Minibinder designs against a DUF2007 domain-containing protein

The target is a DUF2007 domain-containing protein from a termite gut metagenome.

Target sequence: MKTKREREALLDIFSGSLWEAEIVKGLLESNGITSILKTGNIGTIAPYSDGTTVLVSEKDYQPAIMIMRDRSISL

Starting binder sequence: NSSRERLRELISFLADLAPIFYRMAREIREDVRTGRISREELAYQIRELIRLMEFMLSIAREIDEIIRNQ

Predicted complex (target, then binder):
């Protein structure tokens, strides 16, 4: 029951502003990788610096990292 | 051919960024119009817009370089 950690384990591959995270999500999805946006805590030091996090499944982590680097899209 | 594929990808990517830029700019305009944004908040939002524009510019420059090298 708890052994399906690969499918239930979501890993943080990027954190940044909402527009940055939207770009990362779009890139991953266009390459067949499902990703989830998660908003960070609102109570951070500055309200506009709260990060949006892009999460992928554990099995997709390495492919996602390679896609972000190979496509020369540095955020 | 990887050069043509890269060119198509970059042009498409640039087009996909346009709605993000539009939304950000429109939200800034509305916040200014309503007076519900502080000077500090506006400065931050403008800096974020600048960062997005710089990213879009870098993509456009790569497209230009690919075209010039064909």
């Amino acid at each position: 029951m708890k052994t399906k950690r690969e499918r239930e384990a979501l890993l943080d591959i990027f954190s940044g502003s909402l527009w940055e995270a939207e770009i990362v999500k779009g890139l991953l999805e266009s390459n067949g990788i499902t990703s989830i946006l998660k908003t960070g805590n609102i109570g951070t030091i500055a309200p506009y610096s709260d990060g949006t996090t892009v999460l992928v499944s554990e099995k997709d982590y390495q492919p996602a990292i390679m896609i972000m680097r190979d496509r020369s899209i540095s955020l | 051919n990887s050069s043509r594929e890269r060119l198509r990808e970059l042009i498409s990517f640039l087009a996909d960024l346009a709605p993000i830029f539009y939304r950000m700019a429109r939200e800034i305009r509305e916040d200014v119009r309503t007076g519900r944004i502080s000077r500090e908040e506006l400065a931050y939002q403008i800096r974020e817009l600048i960062r997005l524009m710089e990213f879009m510019l870098s993509i456009a420059r790569e497209i230009d370089e690919i075209i010039r090298n064909q």

All structures and binding effects described here are computed predictions, not measurements.

Design 1. The binder mutations are Arg6Gln, Glu41Val and Tyr44Ile. Arg6, in helix 1, grazes target Arg71. In helix 2, Glu41 and Tyr44 lie against target Tyr48, and Tyr44 hydrogen-bonds to its backbone. Note: these mutations are expected to weaken the complex. The variant cannot be placed reliably, possibly because shorter, nonpolar side chains lose their hold on this target loop. The starting binder remains the parent sequence.

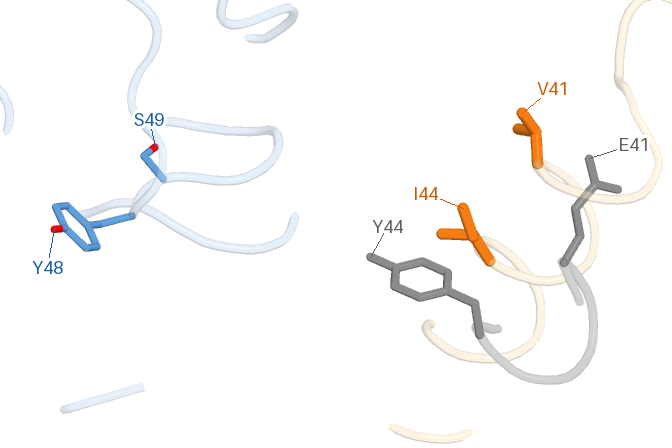
Tyr44Ile and Glu41Val beside target Tyr48 and Ser49, with old side chains gray, new ones orange and target residues blue. Each close-up shows one of several predicted models, with close polar atoms joined by dashes; the description keeps to bonds found in a majority of the models.

Design 2. The binder receives Phe13Arg, Glu41Lys, Gln45Met and Leu52Ala. Phe13, in helix 1, rests on target Ile23 and Ile73, Glu41 on target Tyr48, and Leu52 on target Trp19; Gln45 has no lasting contact. Against the target, this variant is predicted to perform far worse than the parent sequence, and it is dropped. No dependable binding mode emerges. Putting charged arginine against two isoleucines is a plausible cause, though it is not tested alone.

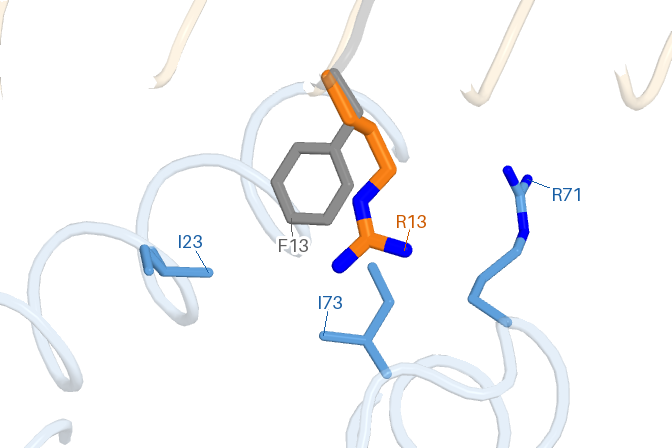
Phe13Arg, overlaid on the earlier pose, with target Ile23, Arg71 and Ile73.

Design 3. Asp16Leu, Leu17Val and Ile20Val all fall in binder helix 1. Asp16 has no steady partner, while Leu17 touches target Ile23 and Ile20 touches target Trp19. Placed in the parent sequence, the mutations shift predicted binding favorably and are carried forward. Leu16 reaches target Gly26, both valines keep the earlier contacts, and Val20 adds target Glu22. Binder Phe13 gains target Leu27, while binder Glu48 loses a hydrogen bond to target Ser17. Glycine leaves an open patch on a helix, which leucine probably covers better than charged aspartate.

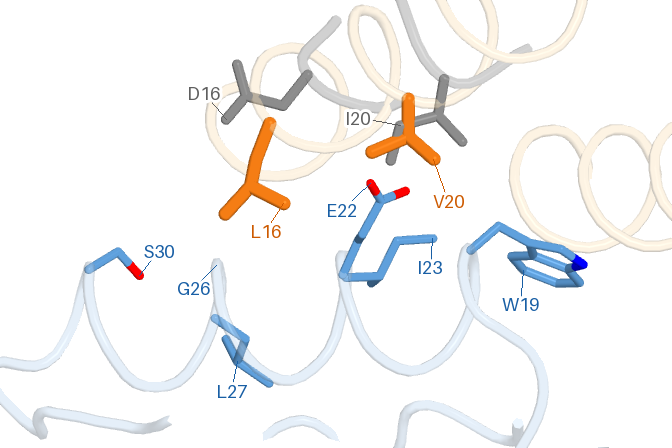
Ile20Val and Asp16Leu with target Trp19, Glu22, Ile23, Gly26 and Leu27.

Design 4. The binder mutations are Pro19Arg, Gln45Arg and Leu52Ala. Of the old residues, only Leu52 consistently touches the target, at Trp19. Note: the set is expected to strengthen the complex, and it joins the parent sequence. Ala52 still meets target Trp19, and neither arginine finds a steady partner. Binder Phe13 trades target Ile73 for Arg71, and binder Phe55 loses target Leu75. Removing proline may stabilize helix 1 by restoring a backbone hydrogen bond. Leu52Ala, also present in design 2, is evidently tolerated here.

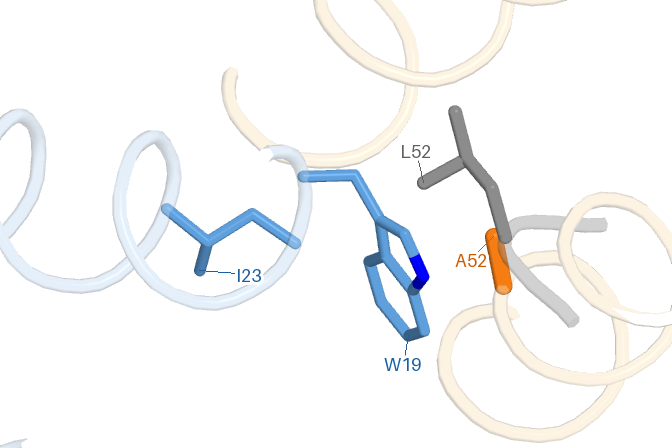
Leu52Ala beside target Trp19 and Ile23.

Design 5. The binder takes Phe13Arg, Glu41Leu and Arg45Trp. Phe13 sits against target Ile23, Leu27 and Arg71, and Glu41 against target Tyr48; Arg45 has no regular contact. This variant is predicted to perform much worse against the target than the parent sequence, which stands. Its placement is uncertain. The recurrence of Phe13Arg in a large loss suggests that a positive charge is poorly suited to this nonpolar patch beside target Arg71.

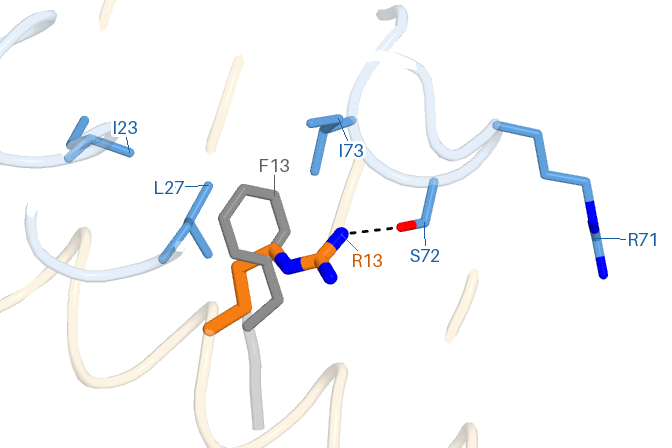
Phe13Arg among target Ile23, Leu27, Arg71 and Ile73.

Design 6. Phe13Leu, Leu16Ile, Arg45Tyr and Ala52Phe enter the binder together. Phe13 occupies the same patch, Leu16 covers target Gly26 and Leu27, Ala52 meets target Trp19, and Arg45 lacks a steady partner. In the parent sequence, these mutations shift modelled binding very unfavorably and are discarded. No trustworthy complex is found. Leucine may underfill the space left by the Phe13 ring, and Phe52 may crowd the tryptophan, but the effects cannot be separated.

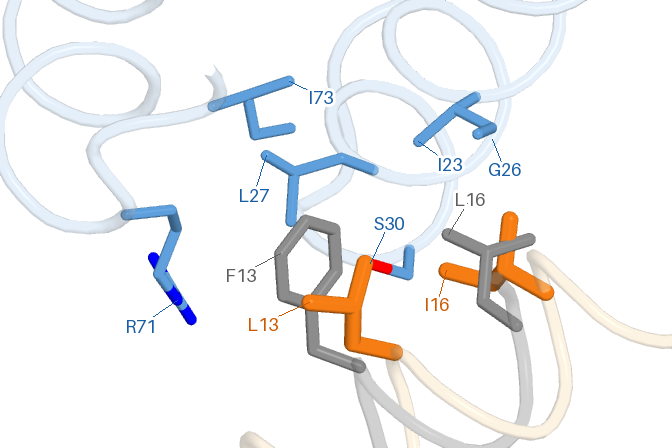
Leu16Ile and Phe13Leu with target Ile23, Gly26, Leu27 and Arg71.

Design 7. The binder mutations are Leu14Tyr and Asp31Ala in helix 1, with Ile59Val and Ile67Val in helix 2. None of the old residues steadily touches the target. Note: the combination is expected to strengthen the complex, and it is kept. The new residues also stay off the interface, although binder Phe55 gains contact with target Trp19. The contacts do little to explain the result; a change in helix stability or internal packing is possible.

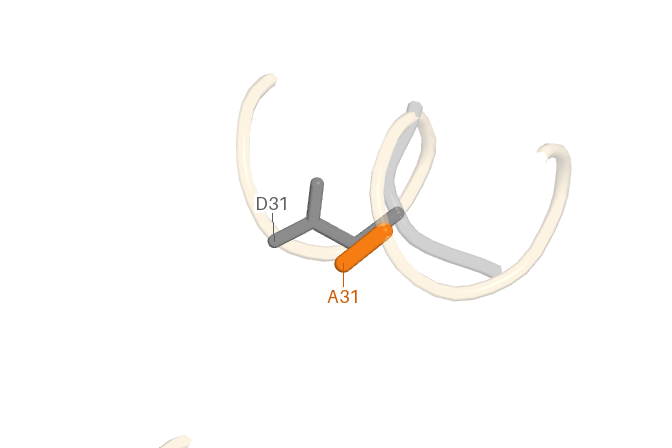
Asp31Ala, with no target residue near enough to draw.

Design 8. The binder receives Met24Tyr, Glu48Val, Arg51Phe and Phe55Ile. All the old residues touch target Trp19, and Glu48 hydrogen-bonds to it. Arg51 also forms a salt bridge with target Glu20, and Phe55 contacts target Ile23. Against the target, the variant is computed to perform far worse than the parent sequence and is set aside. The binder shifts position: Tyr24 stays on target Trp19, but Val48 meets target Glu20, Phe51 meets target Glu20, Ile23 and Ile73, and Ile55 meets both isoleucines. Binder Ser58 gains hydrogen bonds to target Arg71. These contacts apparently cannot replace the polar pairings around the tryptophan.

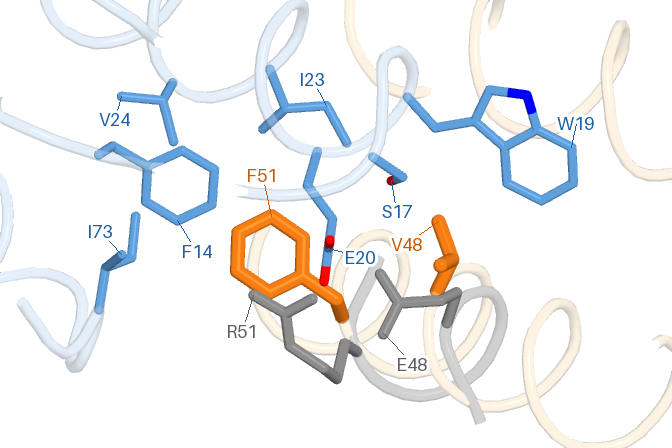
Arg51Phe and Glu48Val near target Trp19, Glu20, Ile23 and Ile73, with the old binder overlaid on the new pose.

Design 9. The binder mutations are Phe13Trp, Val17Ile, Tyr44Phe and Ala52Lys. Phe13 contacts target Ile23, Leu27 and Arg71, and Val17 shares that isoleucine. Tyr44 brushes target Asp50, and Ala52 touches target Trp19. Placed in the parent sequence, the set sharply lowers predicted binding and is not retained. The model settles on no clear arrangement. Larger residues may overcrowd target Ile23, while lysine brings length and charge to a nonpolar contact.

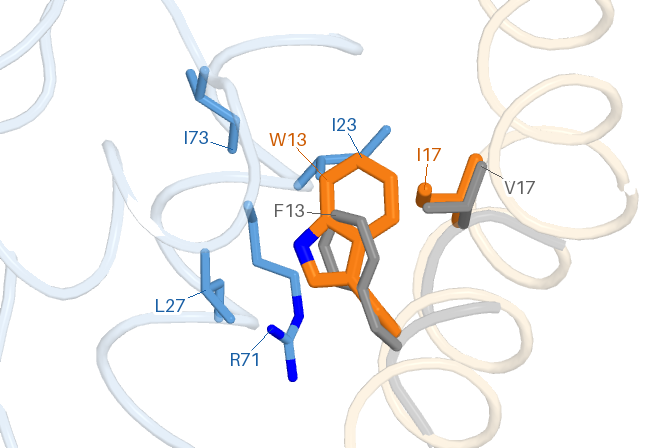
Phe13Trp and Val17Ile, overlaid on the earlier pose, with target Ile23, Leu27, Arg71 and Ile73.

Design 10. The binder takes Phe13Ile, Val20Leu and Glu48Arg. Phe13 has the same partners, Val20 lies against target Trp19, Glu22 and Ile23, and Glu48 hydrogen-bonds to target Trp19. Note: these mutations are expected to weaken the complex greatly, so the parent sequence stays. New contacts cannot be assigned. Arginine cannot accept a hydrogen bond from the tryptophan ring NH as glutamate can, which may compound the loss of the Phe13 ring.

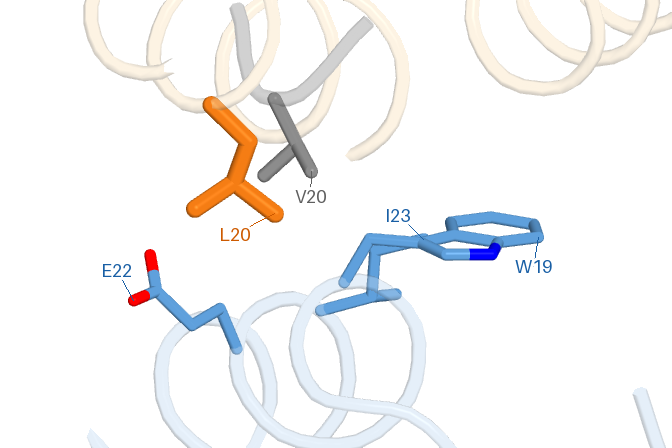
Val20Leu beside target Trp19, Glu22 and Ile23.

Design 11. Glu9Ile, Arg23Trp and Arg51Lys replace binder residues that form salt bridges with target Arg71, Glu22 and Glu20, respectively. The variant is predicted to perform worse against the target than the parent sequence and is dropped. Ile9 and Trp23 only skim the former partners, and Lys51 retains contact with target Trp19 but not the bridge. Binder Glu41 and Phe55 gain target Pro47 and Leu75, respectively. Lost charge pairing probably outweighs these gains, and lysine may lack the reach of arginine.

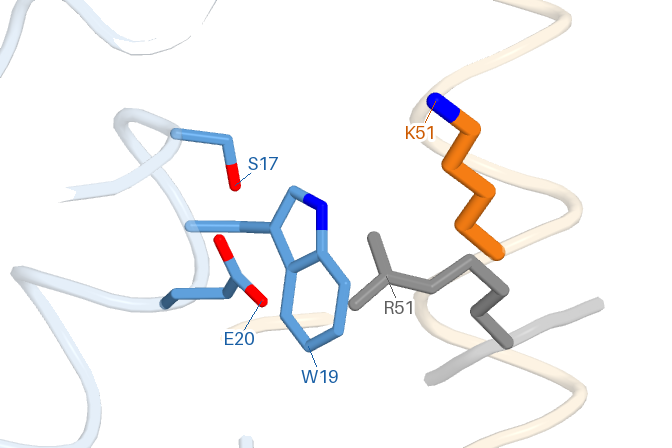
Arg51Lys with target Ser17, Trp19 and Glu20.

Design 12. The binder mutations are Glu9Thr, Glu41Gln and Phe55Tyr. Glu9 pairs with target Arg71, Glu41 now has no steady contact, and Phe55 touches target Trp19 and Ile23. In the parent sequence, they shift computed binding favorably and are carried forward. Tyr55 keeps both contacts and adds target Leu75, Gln41 grazes target Pro47, and Thr9 gives up the salt bridge, which therefore seems dispensable. Binder Tyr44 gains a hydrogen bond to target Asp50, and binder Arg23 settles against target Glu22. The longer reach of Tyr55 may contribute, though no mutation is isolated.

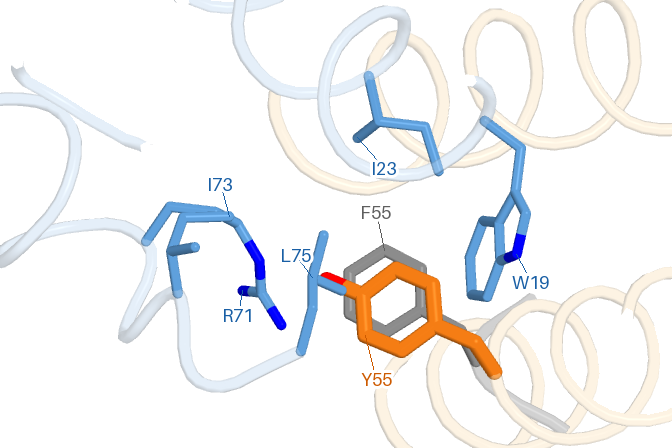
Phe55Tyr with target Trp19, Ile23, Arg71, Ile73 and Leu75.

Design 13. The binder receives Arg29Glu, Gln41Glu, Tyr55Leu and Ile66Val. Gln41 brushes target Pro47 and Tyr55 spans target Trp19, Ile23 and Leu75; the others lie off the interface. Note: this set is expected to weaken the complex, and it is not kept. Glu41 contacts target Tyr48, but Leu55 scarcely reaches target Trp19 and Ile23, and packing against target Glu22 and Asp50 is lost. Leucine probably covers too little of the surface that an aromatic ring spans.

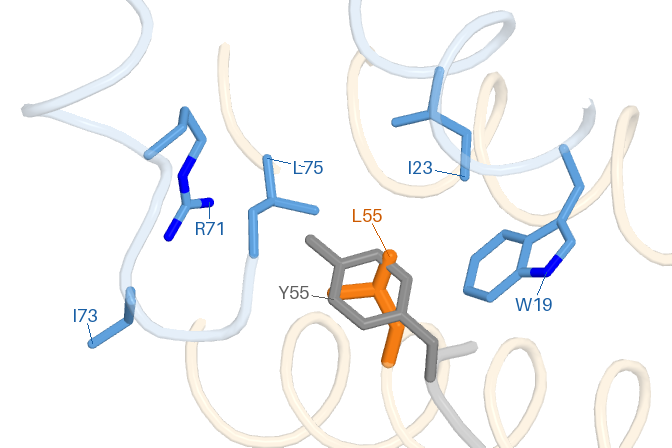
Tyr55Leu with target Trp19, Ile23, Arg71, Ile73 and Leu75.

Design 14. Glu48His, Arg51Lys and Ala52Glu alter binder residues that all touch target Trp19. Glu48 hydrogen-bonds to target Ser17 and Trp19, despite the like charge of nearby target Asp50, and Arg51 pairs with target Glu20. The variant is predicted to perform far worse against the target than the parent sequence, which stands. Its binding geometry is unresolved. The mutations likely disrupt these polar pairings while pressing an acidic group against the tryptophan.

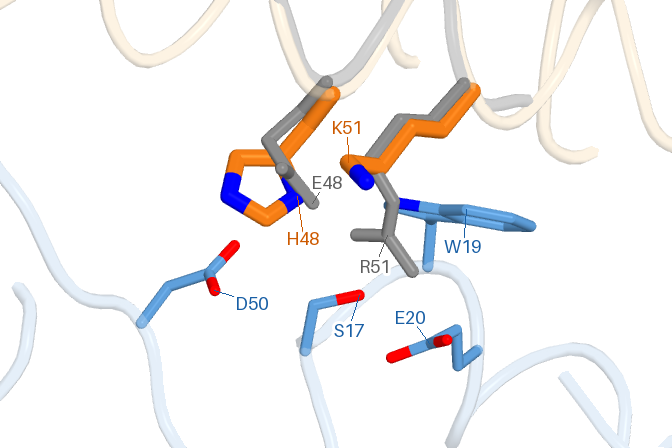
Glu48His and Arg51Lys, overlaid on the earlier pose, with target Ser17, Trp19, Glu20 and Asp50.

Design 15. The binder mutations are Arg47Ile, Glu48Trp and Glu62Trp, all in helix 2. Arg47 has no lasting contact, Glu48 bonds to target Ser17 and Trp19, and Glu62 forms a salt bridge with target Arg71. Placed in the parent sequence, they shift predicted binding very unfavorably and are discarded. The variant has no reliable position on the target. Bulky, neutral tryptophans presumably reproduce the interactions of neither glutamate.

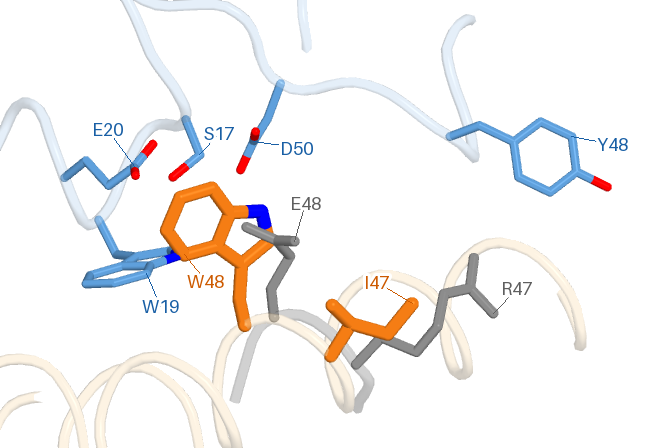
Glu48Trp and Arg47Ile, overlaid on the earlier pose, with target Ser17, Trp19, Glu20, Tyr48 and Asp50.

Design 16. The binder takes Glu40Trp, Gln41Phe and Ala52Arg. Glu40 rests on target Tyr48, Gln41 grazes target Pro47, and Ala52 meets target Trp19. Note: the mutations are expected to weaken the complex severely, and the parent sequence is retained. The modelled complex is too uncertain to read. Arginine may fit poorly beside the tryptophan, as suspected for lysine and glutamate, although the new aromatic residues could also disturb the loop contacts.

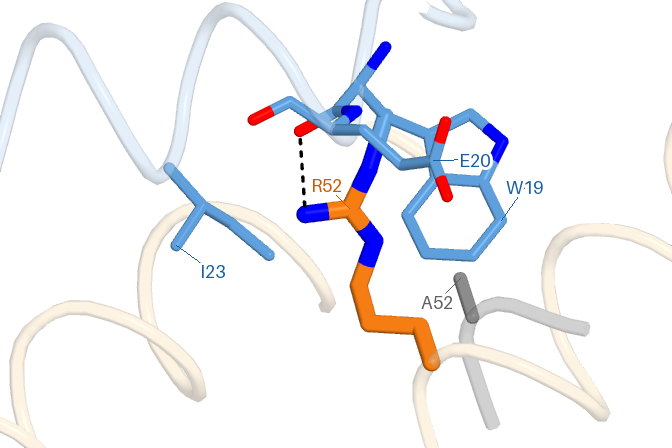
Ala52Arg beside target Trp19, Glu20 and Ile23.

The best overall is design 12, which also carries the mutations of designs 3, 4 and 7. It is predicted to bind far better than the starting binder, with a confidently modelled interface.

Final binder sequence: NSSRERLRTLISFYALVARVFYRMAREIREAVRTGRISREQLAYRIRELIRAMEYMLSVAREIDEIVRNQ

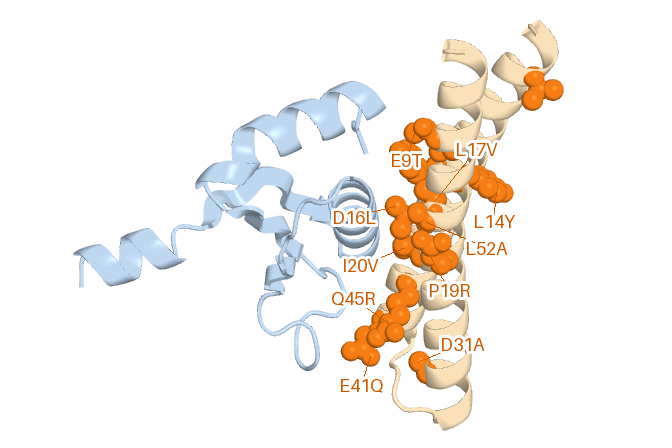
The final complex, with the target pale blue, the binder pale orange and side chains that differ from the start as orange spheres.

The predictions favor a closely fitted nonpolar surface over the target helix bearing Trp19, Ile23, Gly26 and Leu27. Binder helix 1 supplies Phe13, Leu16, compact valines at 17 and 20, and Met24. Helix 2 supplies a modest nonpolar residue at 52, here alanine, and an aromatic ring at 55, here tyrosine.

Around that core, they favor matched polar partners. Binder Glu48 accepts hydrogen bonds from target Ser17 and Trp19, binder Arg23 and Arg51 pair with target Glu22 and Glu20, and binder Glu62 pairs with target Arg71. Binder Glu40 and Tyr44 engage the target loop from Tyr48 to Asp50.

Because mutations always come in groups, preferences at single positions are inferences. Every design that replaces binder Phe13 or Glu48, or puts a charged or aromatic residue at 52, shows a large predicted loss. The predictions also lean against replacing binder Arg51, removing the ring at 55 and leaving a proline within helix 1.